# Edits to a helical minibinder against HndA

The target was HndA, a subunit of a bacterial NADP-reducing hydrogenase, and the sequence used may cover just one domain.

Target sequence: MAQTEVPEKANVLEISPEQLSELEHVLGDYQGKPGMLIQALHAAQNLIGYLPPPVLRTVAKVLDISLSEVYGVVTFYHFFSMKPRGKHVIQVCLGTACYVRGGQEILTQLQKELSIDVGEVTEDGLYSLEVMRCAGACGLAPVVRIDSDVHKRVNPSHITNILKNYQ

Starting binder, 78 residues: SKRQIARRYLELLKFLTPEEEKEFAKDMGNFMERFFSKKARKDFKKWMKKKEKEAGGFPEFSDKFLKDLKKLMDKFAQ

Folding the sequences together gives this model.
């Protein structure tokens, strides 16, 4: 009998046994130390990339903290991500130059068009919406970065056309 | 924002096991008070009692339950 076992359906919110083992090893540094929950969550997110339920359960287990308390912290601090990043990551620059040149209008248009807030992922998993501060190239403002592509002097009325190239 | 906190909390509730749902229910009132208000905690307890009556016991966190909870929490977030 040489049949390998394969899960019937991979759950995008599950982690592999190898990831779980590595996570438990990393979280060991925080075990038995009061007040380390936020630091442990940062370490877990750096390791895994986001904080799905299996990761949060592991943090709760290793730190001997109720899952409800862990959920409270993750929901309060928006820099903790509970979903993997979308296929395409949209980063709107809200640095000073971009802000005065209409970066906020671009962000508002994207929020409306995609029906998500900053830090969220569209329901179909296609887009993540983030903000950034570009390197201060004010002559290029407003700047929107999509994946590795930098879009300069972006017009809010044309952002939908730009997104058509990112399917 | 309080709306963003509510949305993130609801998203995580979708993935609780039945045992976890029961344990969370004990603390959900505290979550409502901590992140919204004492009135929100009181309104949630009344709302939850109604859900328990309708279900004839502990209400599972079905899609409908979570949708109704979202409406309640949206009110708290105003």
């Amino acid at each position: 009998m040489a049949q390998t076992e394969v899960p019937e359906k991979a759950n995008v919110l599950e982690i592999s046994p190898e990831q779980l083992s590595e996570l438990e090893h990393v979280l060991g540094d925080y075990q038995g130390k009061p007040g380390m929950l936020i630091q442990a969550l940062h370490a877990a997110q750096n390791l895994i990339g986001y904080l799905p339920p299996p990761v949060l359960r592991t943090v709760a287990k290793v730190l001997d903290i109720s899952l409800s308390e862990v959920y409270g912290v993750v929901t309060f601090y928006h820099f903790f991500s509970m979903k993997p990043r979308g296929k395409h990551v949209i980063q709107v620059c809200l640095g000073t130059a971009c802000y005065v040149r209409g970066g906020q209008e671009i962000l508002t248009q994207l929020q409306k068009e995609l029906s998500i807030d900053v830090g969220e992922v569209t329901e179909d998993g296609l887009y993540s919406l983030e903000v950034m501060r570009c390197a201060g190239a004010c002559g290029l403002a407003p700047v929107v970065r999509i994946d590795s592509d930098v879009h300069k002097r972006v017009n809010p009325s044309h952002i939908t056309n730009i997104l058509k190239n990112y399917q | 924002s309080k709306r963003q906190i509510a949305r993130r909390y609801l998203e995580l509730l979708k993935f609780l096991t039945p045992e976890e749902e029961k344990e969370f229910a004990k603390d959900m009132g505290n979550f409502m008070e901590r992140f919204f208000s004492k009135k929100a905690r009181k309104d949630f307890k009344k709302w939850m009692k109604k859900k328990e009556k309708e279900a004839g016991g502990f209400p599972e966190f079905s899609d409908k339950f979570l949708k109704d909870l979202k409406k309640l929490m949206d009110k708290f977030a105003q």

The site included the target's helical residues P53, L56, R57, L67, S68, Y71 and V74 to F76, along with loop residues such as L13, Y77, H78, F80, M82, K83 and E120. The binder faced it with two helices and their connecting loop.

All structures and outcomes came from computational prediction, and none was confirmed by experiment. Each design was compared with the baseline, the best design up to that point.

## 1. L to Y at position 16

Binder L16, in the connecting loop, rested against target Y71. With tyrosine there, the design ranked worse than the start. No reliable bound structure emerged, though the larger, more polar ring may have fitted poorly beside target Y71.

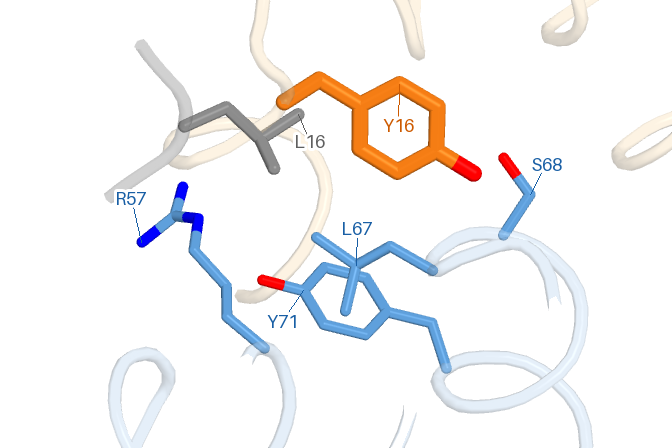
L to Y at position 16 near target R57, L67, S68 and Y71, with the old side chain gray, the new one orange and target residues blue. In every panel, a dashed line is a polar contact in that particular model; the text goes by what most predictions agree on, which may be fewer bonds.

## 2. F to G at position 24

Binder F24, on helix 2, lay against target L67, S68 and Y71. The glycine design was a far poorer predicted binder and could not be placed with confidence. Glycine removes the whole side chain and tends to loosen helices, and either effect could have contributed.

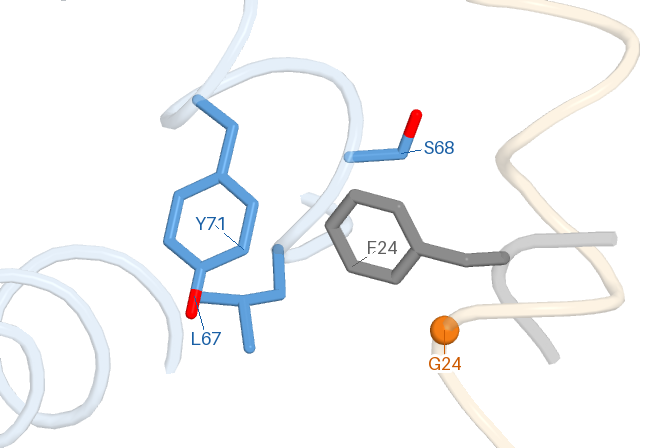
F to G at position 24, with target L67, S68 and Y71.

## 3. I to T at position 5

Binder I5, on helix 1, touched target F76. Threonine was predicted to improve binding, and this design became the baseline.

T5 sat against target T75 and hydrogen-bonded to H78. Binder Q4 gained hydrogen bonds to target H78 and E120 and a contact with D117, while binder F35 lost touch with target G72. A smaller, polar side chain probably suited this polar edge of the site.

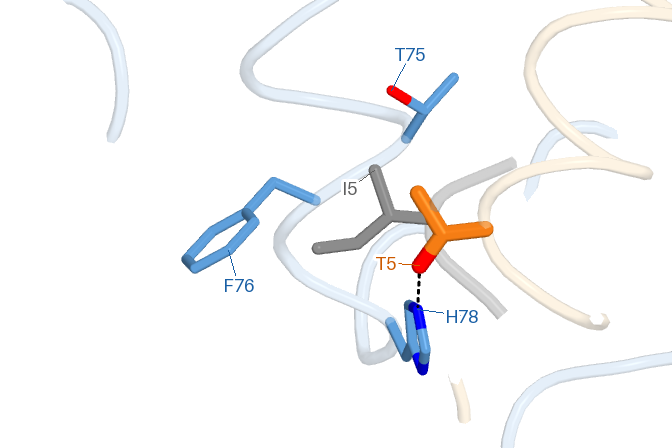
I to T at position 5, with target T75, F76 and H78.

## 4. R to M at position 8 and L to V at position 16

Binder R8, on helix 1, hydrogen-bonded to the target backbone at V74, T75, Y77 and F80 and lay against T75, H78 and M82. Binder L16 touched target Y71. Predicted affinity decreased sharply, and no dependable pose remained. Methionine cannot replace arginine's hydrogen-bond donors, a plausible cause, but the shorter valine may also have mattered.

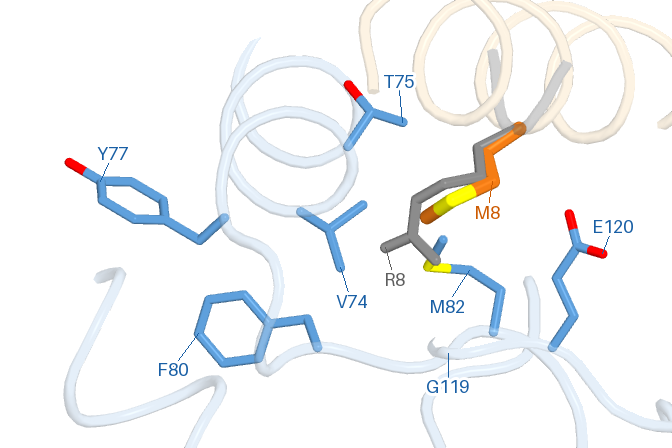
R to M at position 8, with target V74, T75, Y77, F80 and M82.

## 5. F to D at position 15

Binder F15, on helix 1, contacted target K9, A10, L13 and P53, and its backbone hydrogen-bonded to target R57. The aspartate design ranked about the same, so the baseline stayed.

D15 kept the P53 contact and backbone bond and added a salt bridge to target R57, which may have offset the lost nonpolar contact. Elsewhere, binder F35 regained target G72, and binder Q4 lost its contact with target D117 and hydrogen bond to E120.

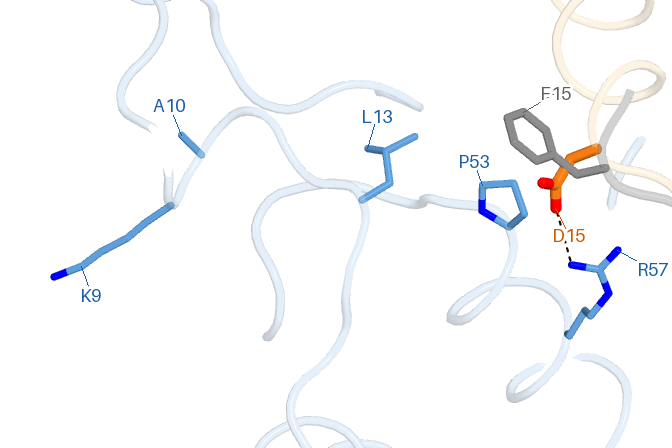
F to D at position 15, with target K9, A10, L13, P53 and R57.

## 6. Q to R at position 4

Binder Q4, on helix 1, hydrogen-bonded to target H78, E120 and the V118 backbone, and touched D117. Arginine left predicted binding essentially unchanged and was not kept.

R4 still reached target H78 and the V118 backbone and formed a salt bridge with E120, but neither it nor binder T5 hydrogen-bonded to H78. The gains and losses may have cancelled.

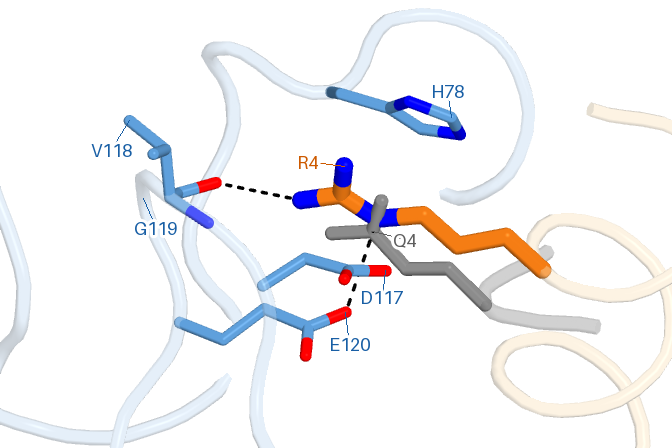
Q to R at position 4, with target H78, D117, V118 and E120.

## 7. Y to T at position 9 and L to T at position 12

On helix 1, binder Y9 touched target T75, and binder L12 nestled among target L56, Y71 and M82. The design ranked far worse, with no trustworthy placement on the target. Short, polar threonines probably covered these surfaces poorly and may have weakened the helix. Neither edit was tested alone.

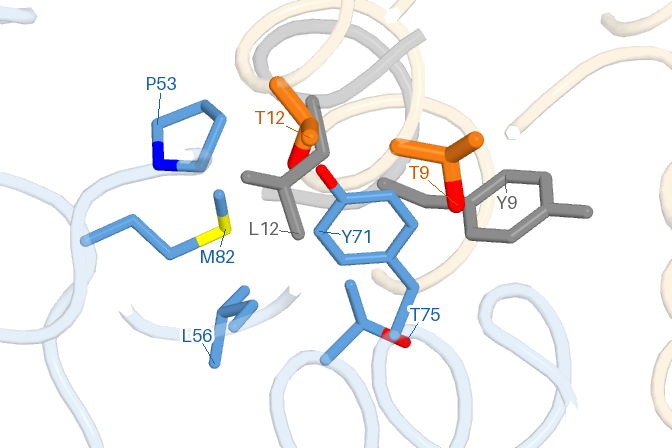
Y to T at position 9 and L to T at position 12, with target L56, Y71, T75 and M82.

## 8. F to Q at position 24

The ring of binder F24 covered target L67, S68 and Y71. Glutamine was predicted to impair binding severely, and the bound arrangement was uncertain. Because glutamine is fairly long and suits helices, the result suggested that this patch needed nonpolar contact as well as reach.

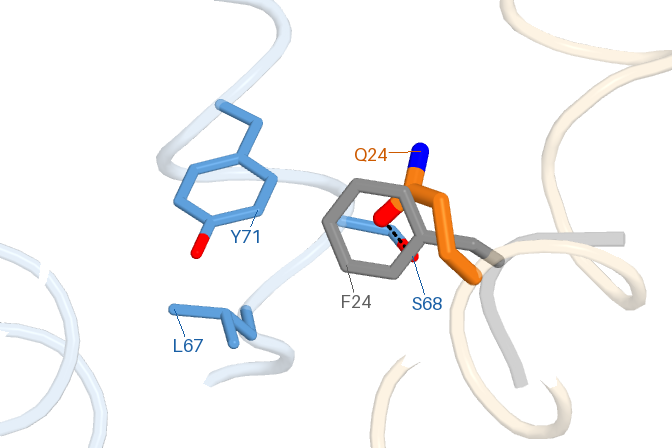
F to Q at position 24, with target L67, S68 and Y71.

## 9. Q to H at position 4

Binder Q4 made hydrogen bonds to target H78, E120 and the V118 backbone. The histidine design was a poorer predicted binder. Its contacts could not be assigned reliably, but a compact ring may have lacked the flexible reach shared by glutamine and arginine.

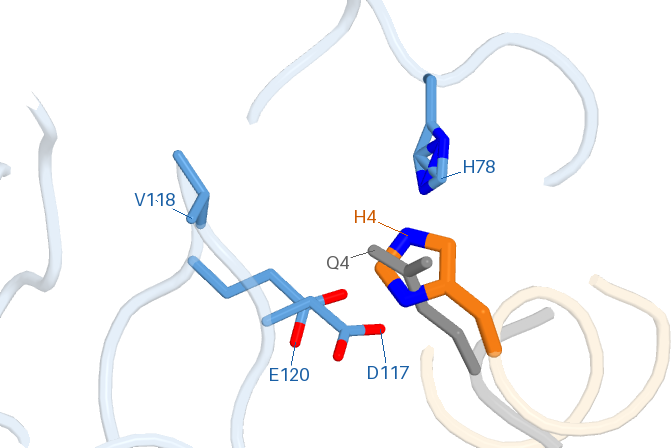
Q to H at position 4, with target H78, D117, V118 and E120.

## 10. F to D at position 15 and F to V at position 24

Binder F15 touched target K9, A10, L13, P53 and R57, while binder F24 met target L67, S68 and Y71. Together the edits were expected to hurt greatly, and no convincing complex was modelled. The aspartate alone had been neutral in design 5, which pointed to valine. Although nonpolar, it was probably too short to span the patch.

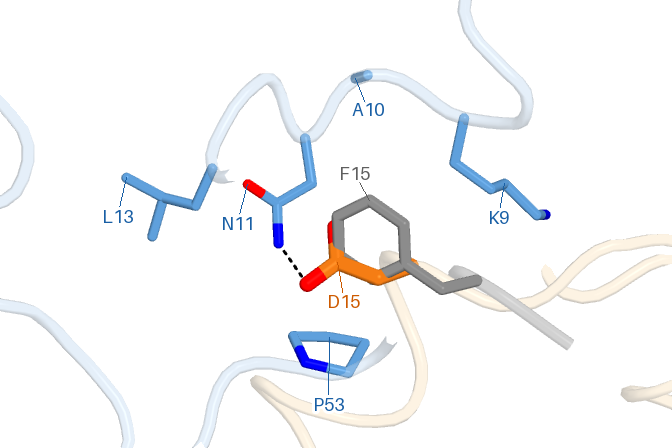
F to D at position 15, with target K9, A10, L13 and P53.

## 11. F to M at position 15

The ring of binder F15 lay against target K9, A10, L13 and P53. With methionine, predicted affinity decreased.

M15 retained target L13, P53 and the backbone bond to R57 but lost K9 and A10, and binder L12 traded target L56 for T75. Unlike aspartate, methionine offered no salt bridge in return for the ring, which may explain the difference.

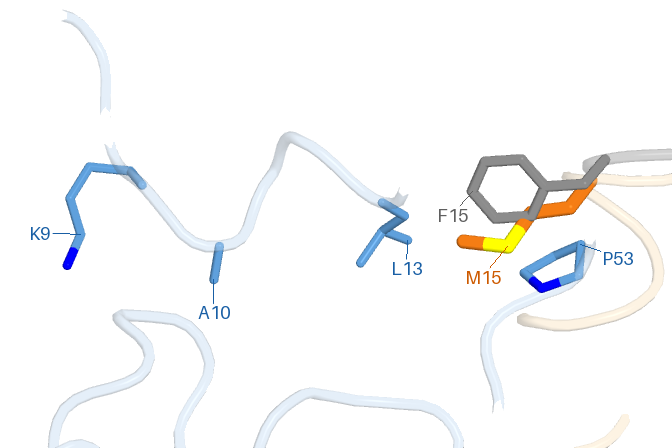
F to M at position 15, with target K9, A10, L13 and P53.

## 12. E to Y at position 11

Binder E11, on helix 1, formed a salt bridge with target K83. The tyrosine design was a far better predicted binder and became the baseline, now carrying T5 and Y11.

Y11 lay against target M82 and K83. Covering methionine and the hydrocarbon stretch of lysine with a ring was probably worth more than a charge pair competing with water.

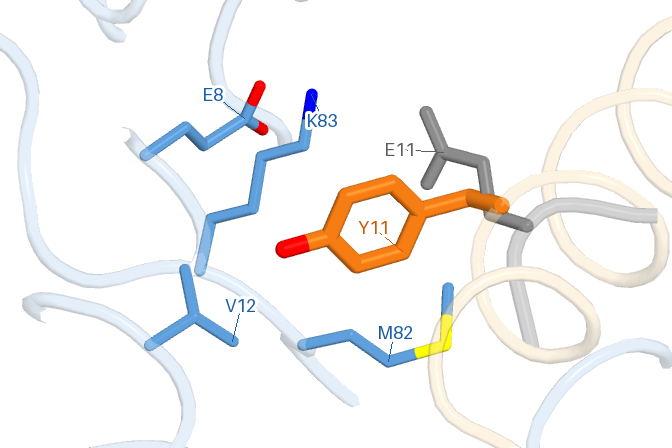
E to Y at position 11, with target E8, V12, M82 and K83.

## 13. R to L at position 8

Binder R8 bonded to the target backbone at V74, T75, Y77 and F80 and touched T75, H78 and M82. The leucine design ranked far worse.

L8 kept only target M82. Binder Q4, Y11 and E20 also lost their packing against target H78, M82 and L67, respectively. Consistent with design 4, arginine's hydrogen bonds appeared to seat the wider interface.

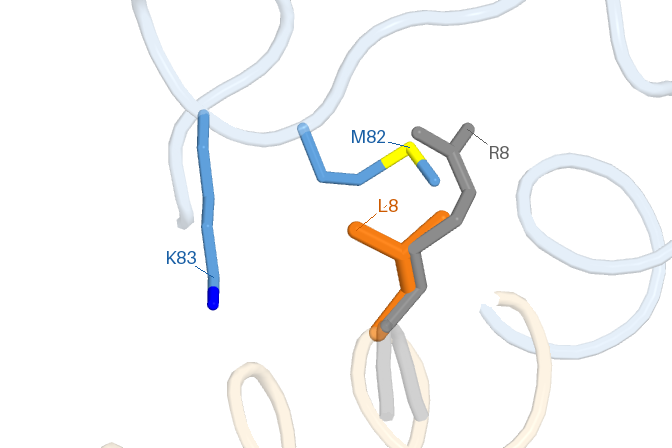
R to L at position 8, with the old binder laid onto the new pose beside target M82 and K83.

## 14. F to M at position 24 and F to L at position 35

On helix 2, binder F24 contacted target L67, S68 and Y71, and binder F35 touched target F76. The pair was predicted to improve binding, and both edits entered the baseline.

M24 reached the same target residues, while L35 made no consistent contact. Methionine plausibly supplied the nonpolar length missing from glycine, glutamine and valine. The contacts did not explain the gain, however, and neither edit could be credited alone.

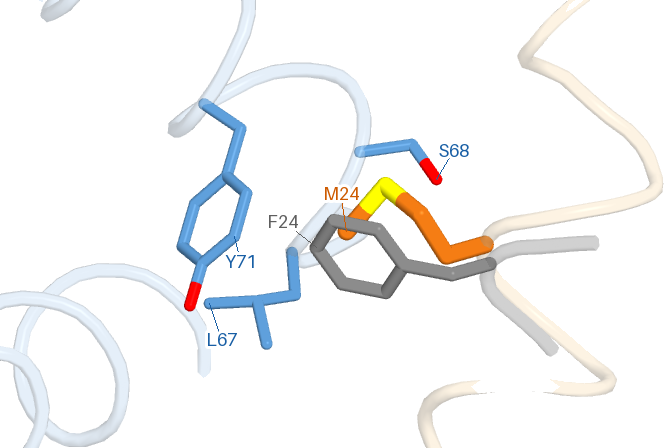
F to M at position 24, with target L67, S68 and Y71.

## 15. T to I at position 5 and F to D at position 15

In this baseline, binder T5 touched target T75, and binder F15 met target L13 and P53, with a backbone bond to R57. The design ranked worse and was set aside.

I5 contacted target T75 and F76, while D15 held only the backbone bond, without its earlier salt bridge. Binder R34 gained target F76, and binder M24 lost target L67. Undoing design 3 and losing the ring without compensation could each have contributed.

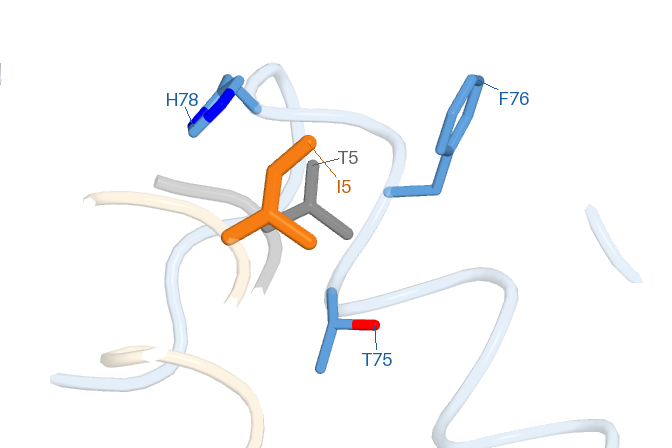
T to I at position 5, with target T75, F76 and H78.

## The best design and what the predictions favored

Design 14 was the best overall and ranked far better than the start, with a confidently predicted interface. It carried I to T at position 5, E to Y at position 11, F to M at position 24 and F to L at position 35.

Final sequence: SKRQTARRYLYLLKFLTPEEEKEMAKDMGNFMERLFSKKARKDFKKWMKKKEKEAGGFPEFSDKFLKDLKKLMDKFAQ

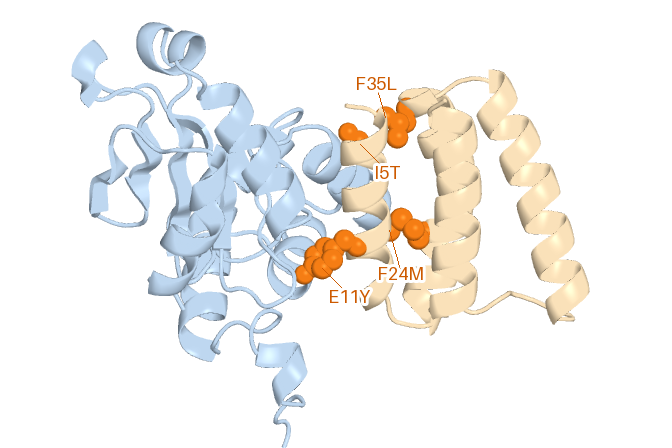
The final complex, with the target pale blue, the binder pale orange and side chains that differ from the start as orange spheres.

On binder helix 1, the predictions favored arginine at position 8 to bond with the target backbone, tyrosine at 11 over target M82 and K83, and a small, polar threonine at 5 beside target T75. Binder Y9 and L12, tested only together, were best left bulky against target T75 and the L56, Y71 and M82 patch. In the loop, leucine was preferred at 16. On helix 2, position 24 called for a large nonpolar side chain, phenylalanine or methionine, across target L67, S68 and Y71.

The edges allowed some choice. Binder position 4 accepted glutamine or arginine but ranked worse with histidine. Phenylalanine was the most dependable residue at 15, where methionine ranked worse and aspartate broke even only in the design that paired its charge with target R57.

The predictions argued most strongly against a nonpolar replacement for binder R8, threonines at both 9 and 12, and a short or polar residue at 24.